The target was the heme-degrading monooxygenase of Listeria.

Target sequence: MKKVFITTGTEHYLRQLMANYTGGNVTLLQNFSQSLLYQESTGEKLFQEGAEYRVLQSSGSIKGFGVVVFEYIHLRDEEIPIFLQMYQRASLHFSETPGLQSTKLTKAMNMNKFLIISFWDSEVFFHDWKKSPLSKEITNIMRKNNTQSGFSHEDIYHYPEFSHDAK

Starting binder: MSLDEYLDRLERIYKEGPRNFSAAEEVMDSIAEEYGGDNEDEVLLQLMFRWAESIEKKDFEAFRRKAVELLERVAR

All structures and binding outcomes here were predicted from modeled target–binder complexes, not measured.

## Mutant 1: F21Y+L45M

Binder Phe21 rested on target Asp77, Ile80 and Leu84, and binder Leu45 on target Leu56 and Gln57. Swapping in F21Y+L45M gave a much weaker predicted binder. Tyr21 traded Leu84 for target Pro81, Met45 lost Gln57, and two salt bridges to target Arg54 disappeared. The added hydroxyl may have suited this largely nonpolar patch poorly.

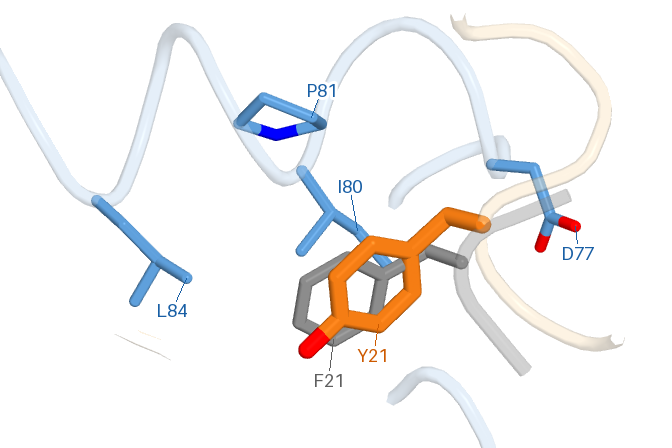
F21Y near target Asp77, Ile80 and Leu84, with the old side chain gray, the new orange and target residues blue. In every panel, a dashed line is a polar contact in that particular model; only those that persist from model to model count as bonds in the text.

## Mutant 2: S22K+F49W+E53L+E56H

Binder Ser22 hydrogen-bonded to target Asp77 and Asn112, and binder Phe49 lay against target Leu84 and Gln88. Binder Glu53 grazed target Gln85, while Glu56 hydrogen-bonded to it. The predicted effect on binding, judged against the parent (the best design so far), was a large reduction. No reliable placement emerged; bulkier side chains at 22 and 49 may have crowded the interface.

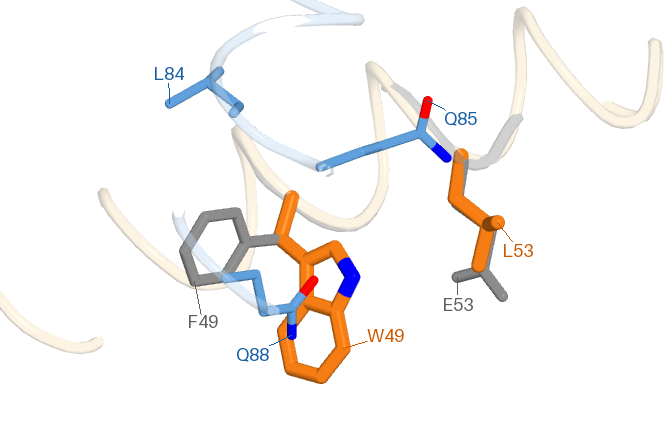
F49W and E53L overlaid on the parent's pose, near target Leu84, Gln85 and Gln88.

## Mutant 3: S22T+L44Q+A52R

Besides Ser22, this changed binder Leu44, which touched target Arg54 and Leu56, and binder Ala52, which touched target Pro81. With these swaps in place, predicted binding fell sharply. The binder relocated, with Thr22 meeting target Tyr72 and Asp155, Gln44 target His74, and Arg52 target Phe151. Two nonpolar contacts had turned polar, plausibly undermining the original fit.

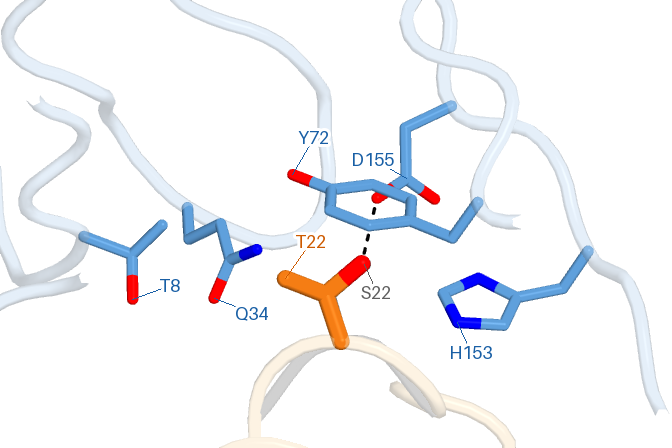
S22T near target Tyr72 and Asp155, with the parent overlaid on the mutant's pose.

## Mutant 4: L44F+R50K

Binder Leu44 sat against target Arg54 and Leu56, while binder Arg50 only brushed target Gln88. The pair of swaps left a far weaker predicted binder. Phe44 kept both partners, Lys50 had no stable one, and binder Met48 gained target Leu56. These contacts did not explain the drop.

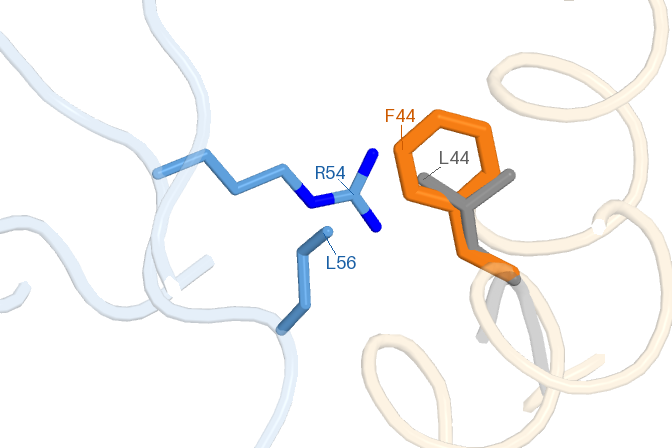
L44F beside target Arg54 and Leu56.

## Mutant 5: E42M+L45M+R50K

Binder Glu42 skimmed target Leu56, Leu45 contacted target Leu56 and Gln57, and Arg50 skimmed target Gln88. The modeled effect was a large loss of binding. Met42 and Lys50 made no lasting contact, Met45 kept its partners, and binder Met48 gained target Leu56 and Leu84. Binder Asp41 lost its salt bridge to target Arg54, as in mutant 1, so their shared Met45 may have disturbed the helix's seating.

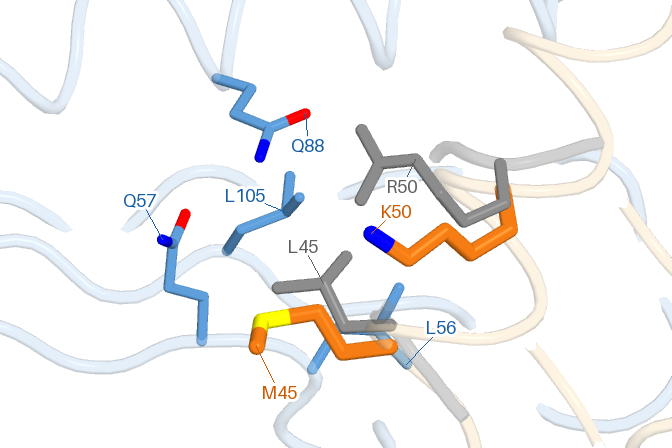
L45M and R50K near target Leu56, Gln57 and Gln88.

## Mutant 6: E25R+F49N

Binder Glu25 formed a salt bridge with target Lys107, and Phe49 covered target Leu84 and Gln88. With E25R+F49N, computed binding fell steeply. In an altered pose, Arg25 paired with target Asp77 and Asn112, while Asn49 merely grazed target Pro81. Reversing a complementary charge and removing an aromatic ring were both plausible causes.

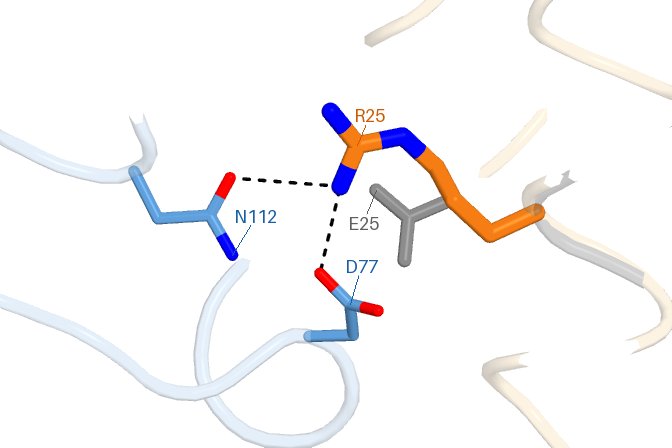
E25R near target Asp77 and Asn112, with the parent overlaid on the mutant's pose.

## Mutant 7: N20K+S22D+F49H

Binder Asn20 lightly touched target Asp77, Ser22 hydrogen-bonded to it, and Phe49 rested on target Leu84 and Gln88. These swaps produced a much weaker predicted binder, with no dependable pose. Asp22 would have put one carboxylate beside another, and His49 offered less nonpolar surface.

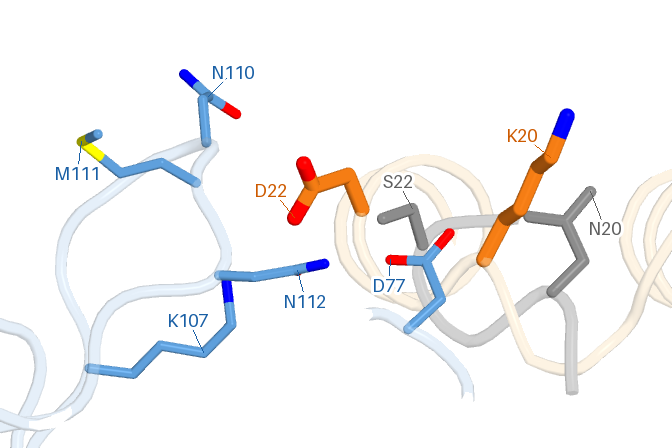
S22D and N20K near target Asp77 and Asn112.

## Mutant 8: R19K+D41N

Binder Arg19 lay on target Glu78 and hydrogen-bonded to its backbone. Binder Asp41 touched target Met1, bonded to the Lys2 backbone and formed a salt bridge with Arg54. The predicted effect was an improvement, and this mutant became the parent. Lys19 kept only the packing, while Asn41 nestled against target Arg54 and Val55, hydrogen-bonding to the former and the latter's backbone. An amide can both donate and accept hydrogen bonds, which probably suited this strand, though neither swap was tested alone.

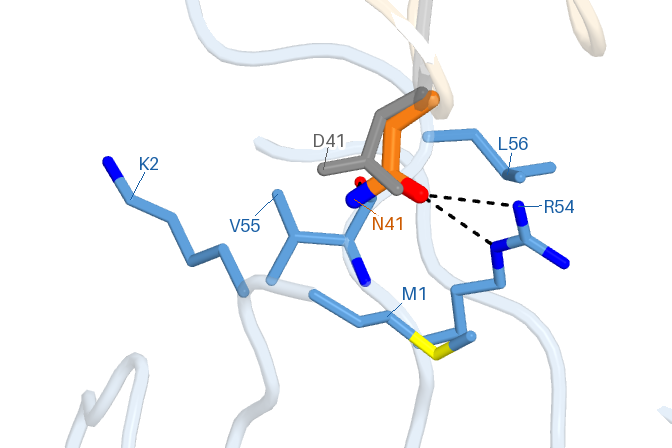
D41N among target Met1, Lys2, Arg54 and Val55.

## Mutant 9: L44V+E53D

Binder Leu44 leaned on target Arg54 and Leu56, and Glu53 brushed target Gln85. With both shortened, predicted binding fell far below the parent's. Asp53 still brushed Gln85, but Val44 scarcely reached its partners, suggesting that lost packing contributed.

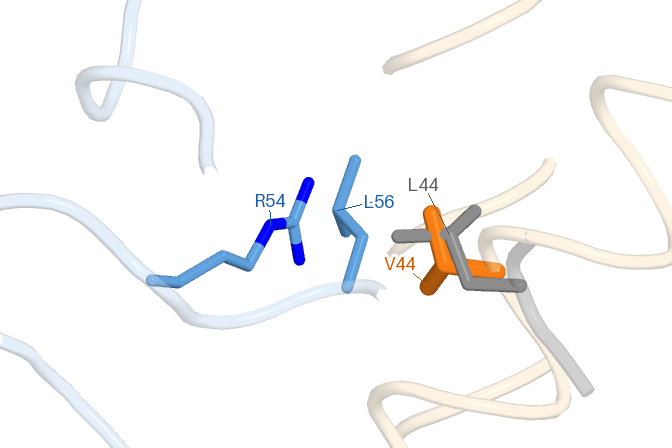
L44V beside target Arg54 and Leu56.

## Mutant 10: S22N+L44M

Binder Ser22 hydrogen-bonded to target Asp77 through both backbone and side chain, and Leu44 contacted target Arg54 and Leu56. Swapping in S22N+L44M gave a far weaker predicted binder that could not be placed reliably. Every replacement for Ser22 so far had been larger, hinting at limited room, although none came alone.

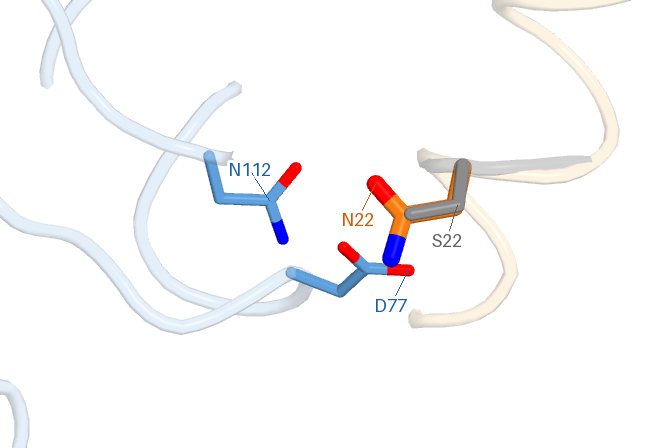
S22N overlaid on the parent's pose, near target Asp77 and Asn112.

## Mutant 11: F21Y+N41D+F49N

Binder Phe21 spanned target Asp77, Ile80, Pro81 and Leu84, Asn41 held target Arg54 and Val55, and Phe49 covered target Leu84 and Gln88. The computed effect was a large reduction in binding, and the pose became uncertain. Restoring Asp41 while making both aromatic positions more polar probably weakened several anchors at once.

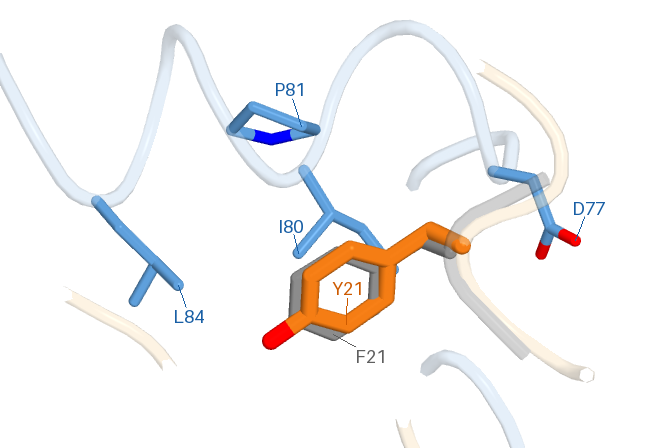
F21Y near target Asp77, Ile80, Pro81 and Leu84.

## Mutant 12: S22D+E56Y

Binder Ser22 bonded to target Asp77, and binder Glu56 to target Gln85. With S22D+E56Y in place, predicted binding plunged, and no trustworthy pose remained. As in mutant 7, repulsion from Asp77 was a likely factor, though Tyr56 may have contributed.

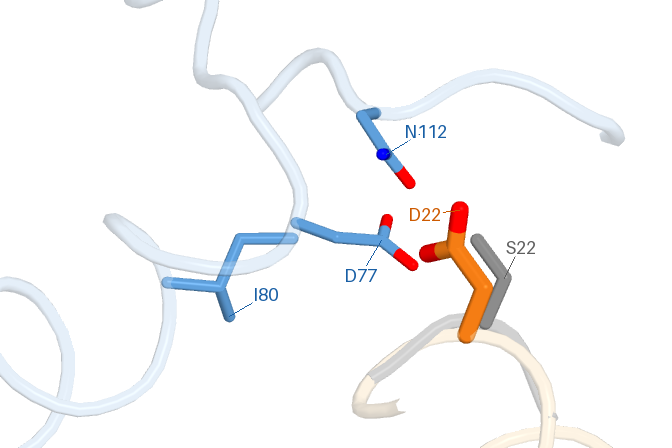
S22D overlaid on the parent's pose, near target Asp77 and Asn112.

## Mutant 13: R12E+S30Q+E34K+F49Y

Binder Arg12, Ser30 and Glu34 had no consistent target contacts, whereas Phe49 lay on target Leu84 and Gln88. The four swaps yielded a stronger predicted binder, which became the parent. Only Tyr49 engaged the target, keeping both partners. It preserved the six-membered ring that Trp, His and Asn had altered or removed, but the unchanged contacts left the gain unexplained.

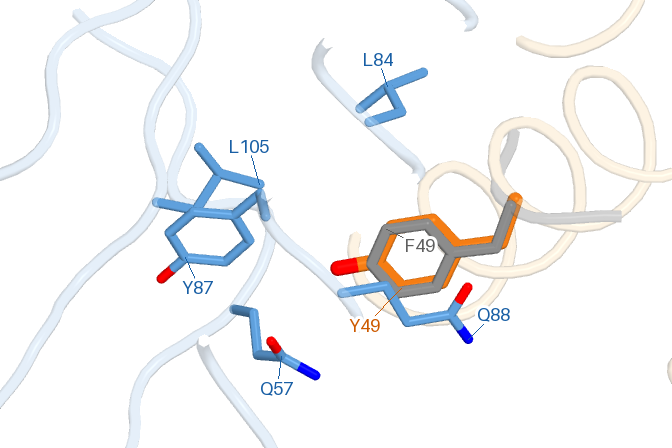
F49Y near target Leu84, Tyr87 and Gln88.

## Mutant 14: D29S+Y49N+A52S

Binder Asp29 formed a salt bridge with target Arg54, Tyr49 covered target Leu84 and Gln88, and Ala52 met target Pro81. The predicted effect on binding was a steep reduction. Ser29 hardly reached Arg54, Asn49 kept only Gln88, and Ser52 stayed on Pro81. Losing both an ion pair and nonpolar cover probably accounted for it.

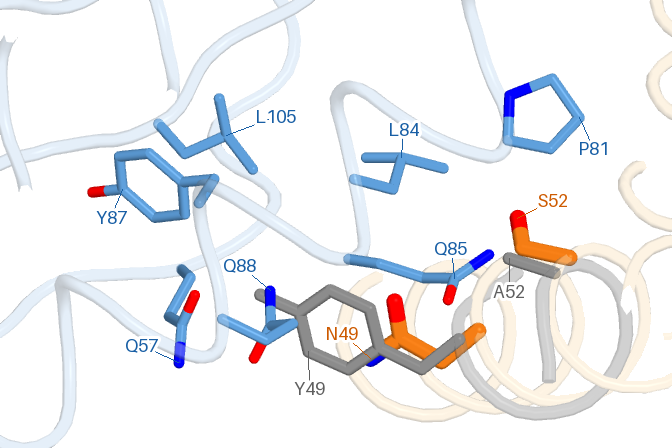
Y49N and A52S near target Pro81, Leu84 and Gln88.

## Mutant 15: N20G+G37E+E40R

Binder Asn20 grazed target Asp77, Gly37 lay in a loop without steady target contact, and Glu40 formed a salt bridge with target Arg54. With these swaps, predicted binding rose, and the mutant became the parent. Gly20 and Glu37 added no contacts, and Arg40 put a like charge near Arg54. Binder Pro18 gained target Glu78 and Ala52 gained target Leu84, while Phe21 lost its backbone bond to Asp77 and Leu44 eased off Arg54. A small reseating may have outweighed the repulsion, but the cause remained unclear.

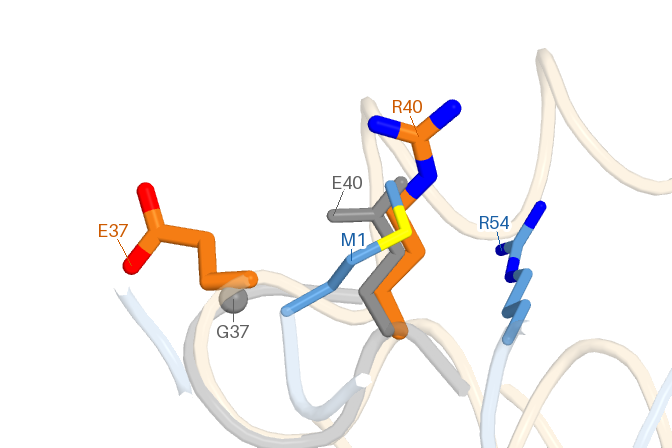
E40R and G37E near target Met1 and Arg54.

## Mutant 16: P18E+E25D+D29L+L44I

Binder Pro18 touched target Glu78, Glu25 paired with target Lys107, Asp29 paired with target Arg54, and Leu44 skimmed target Arg54 and Leu56. Swapping all four gave a much weaker predicted binder. The pose changed: Asp25 turned to Arg54, and the other new residues made no stable contacts. Losing both original salt bridges probably unseated the helix.

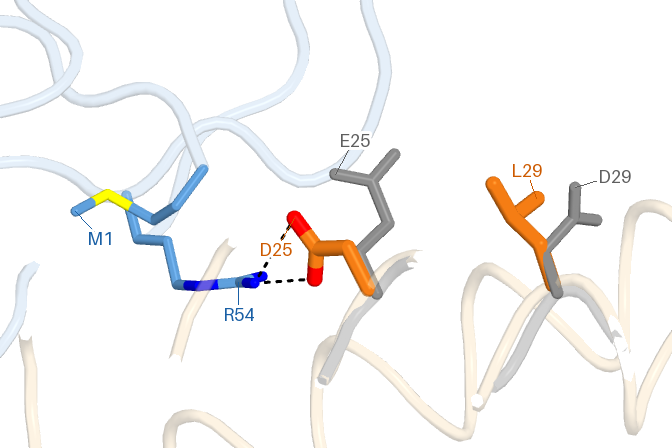
E25D and D29L near target Met1 and Arg54, with the parent overlaid on the mutant's pose.

## The design and its target

The best design was mutant 15, which also carried the swaps of mutants 8 and 13. It was predicted to bind far better than the starting binder, with a confidently modeled interface.

Final binder: MSLDEYLDRLEEIYKEGPKGFSAAEEVMDQIAEKYGEDNRNEVLLQLMYRWAESIEKKDFEAFRRKAVELLERVAR

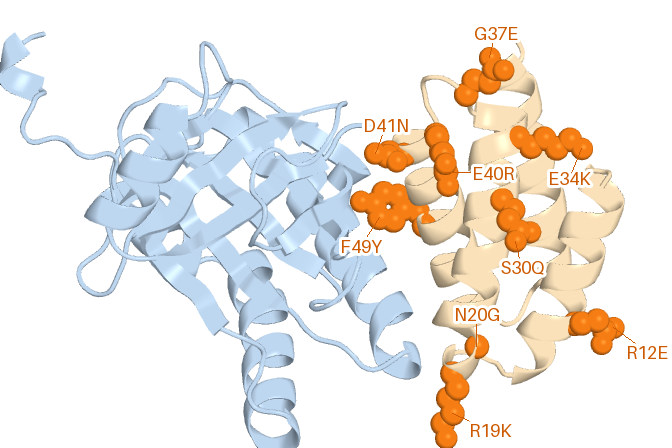
The final complex, with the target pale blue, the binder pale orange and side chains differing from the start as orange spheres.

The predictions favored nonpolar cover for the target helix bearing Ile80, Pro81 and Leu84, supplied by binder Phe21, Met48, Tyr49 (or Phe) and a small Ala52. They favored leucines at binder positions 44 and 45, near target Leu56. The preferred polar anchors were binder Ser22 for target Asp77, Glu25 for target Lys107, Asp29 for target Arg54, and Asn41 for the strand at target Arg54 and Val55. The salt bridge from binder position 40 appeared dispensable.

The predictions argued against larger or acidic residues at binder position 22, Tyr at 21, Met at 45, Asn, His or Trp at 49, and replacing Leu44, Glu25 or Asp29. Because every mutant combined swaps, these preferences remained inferences.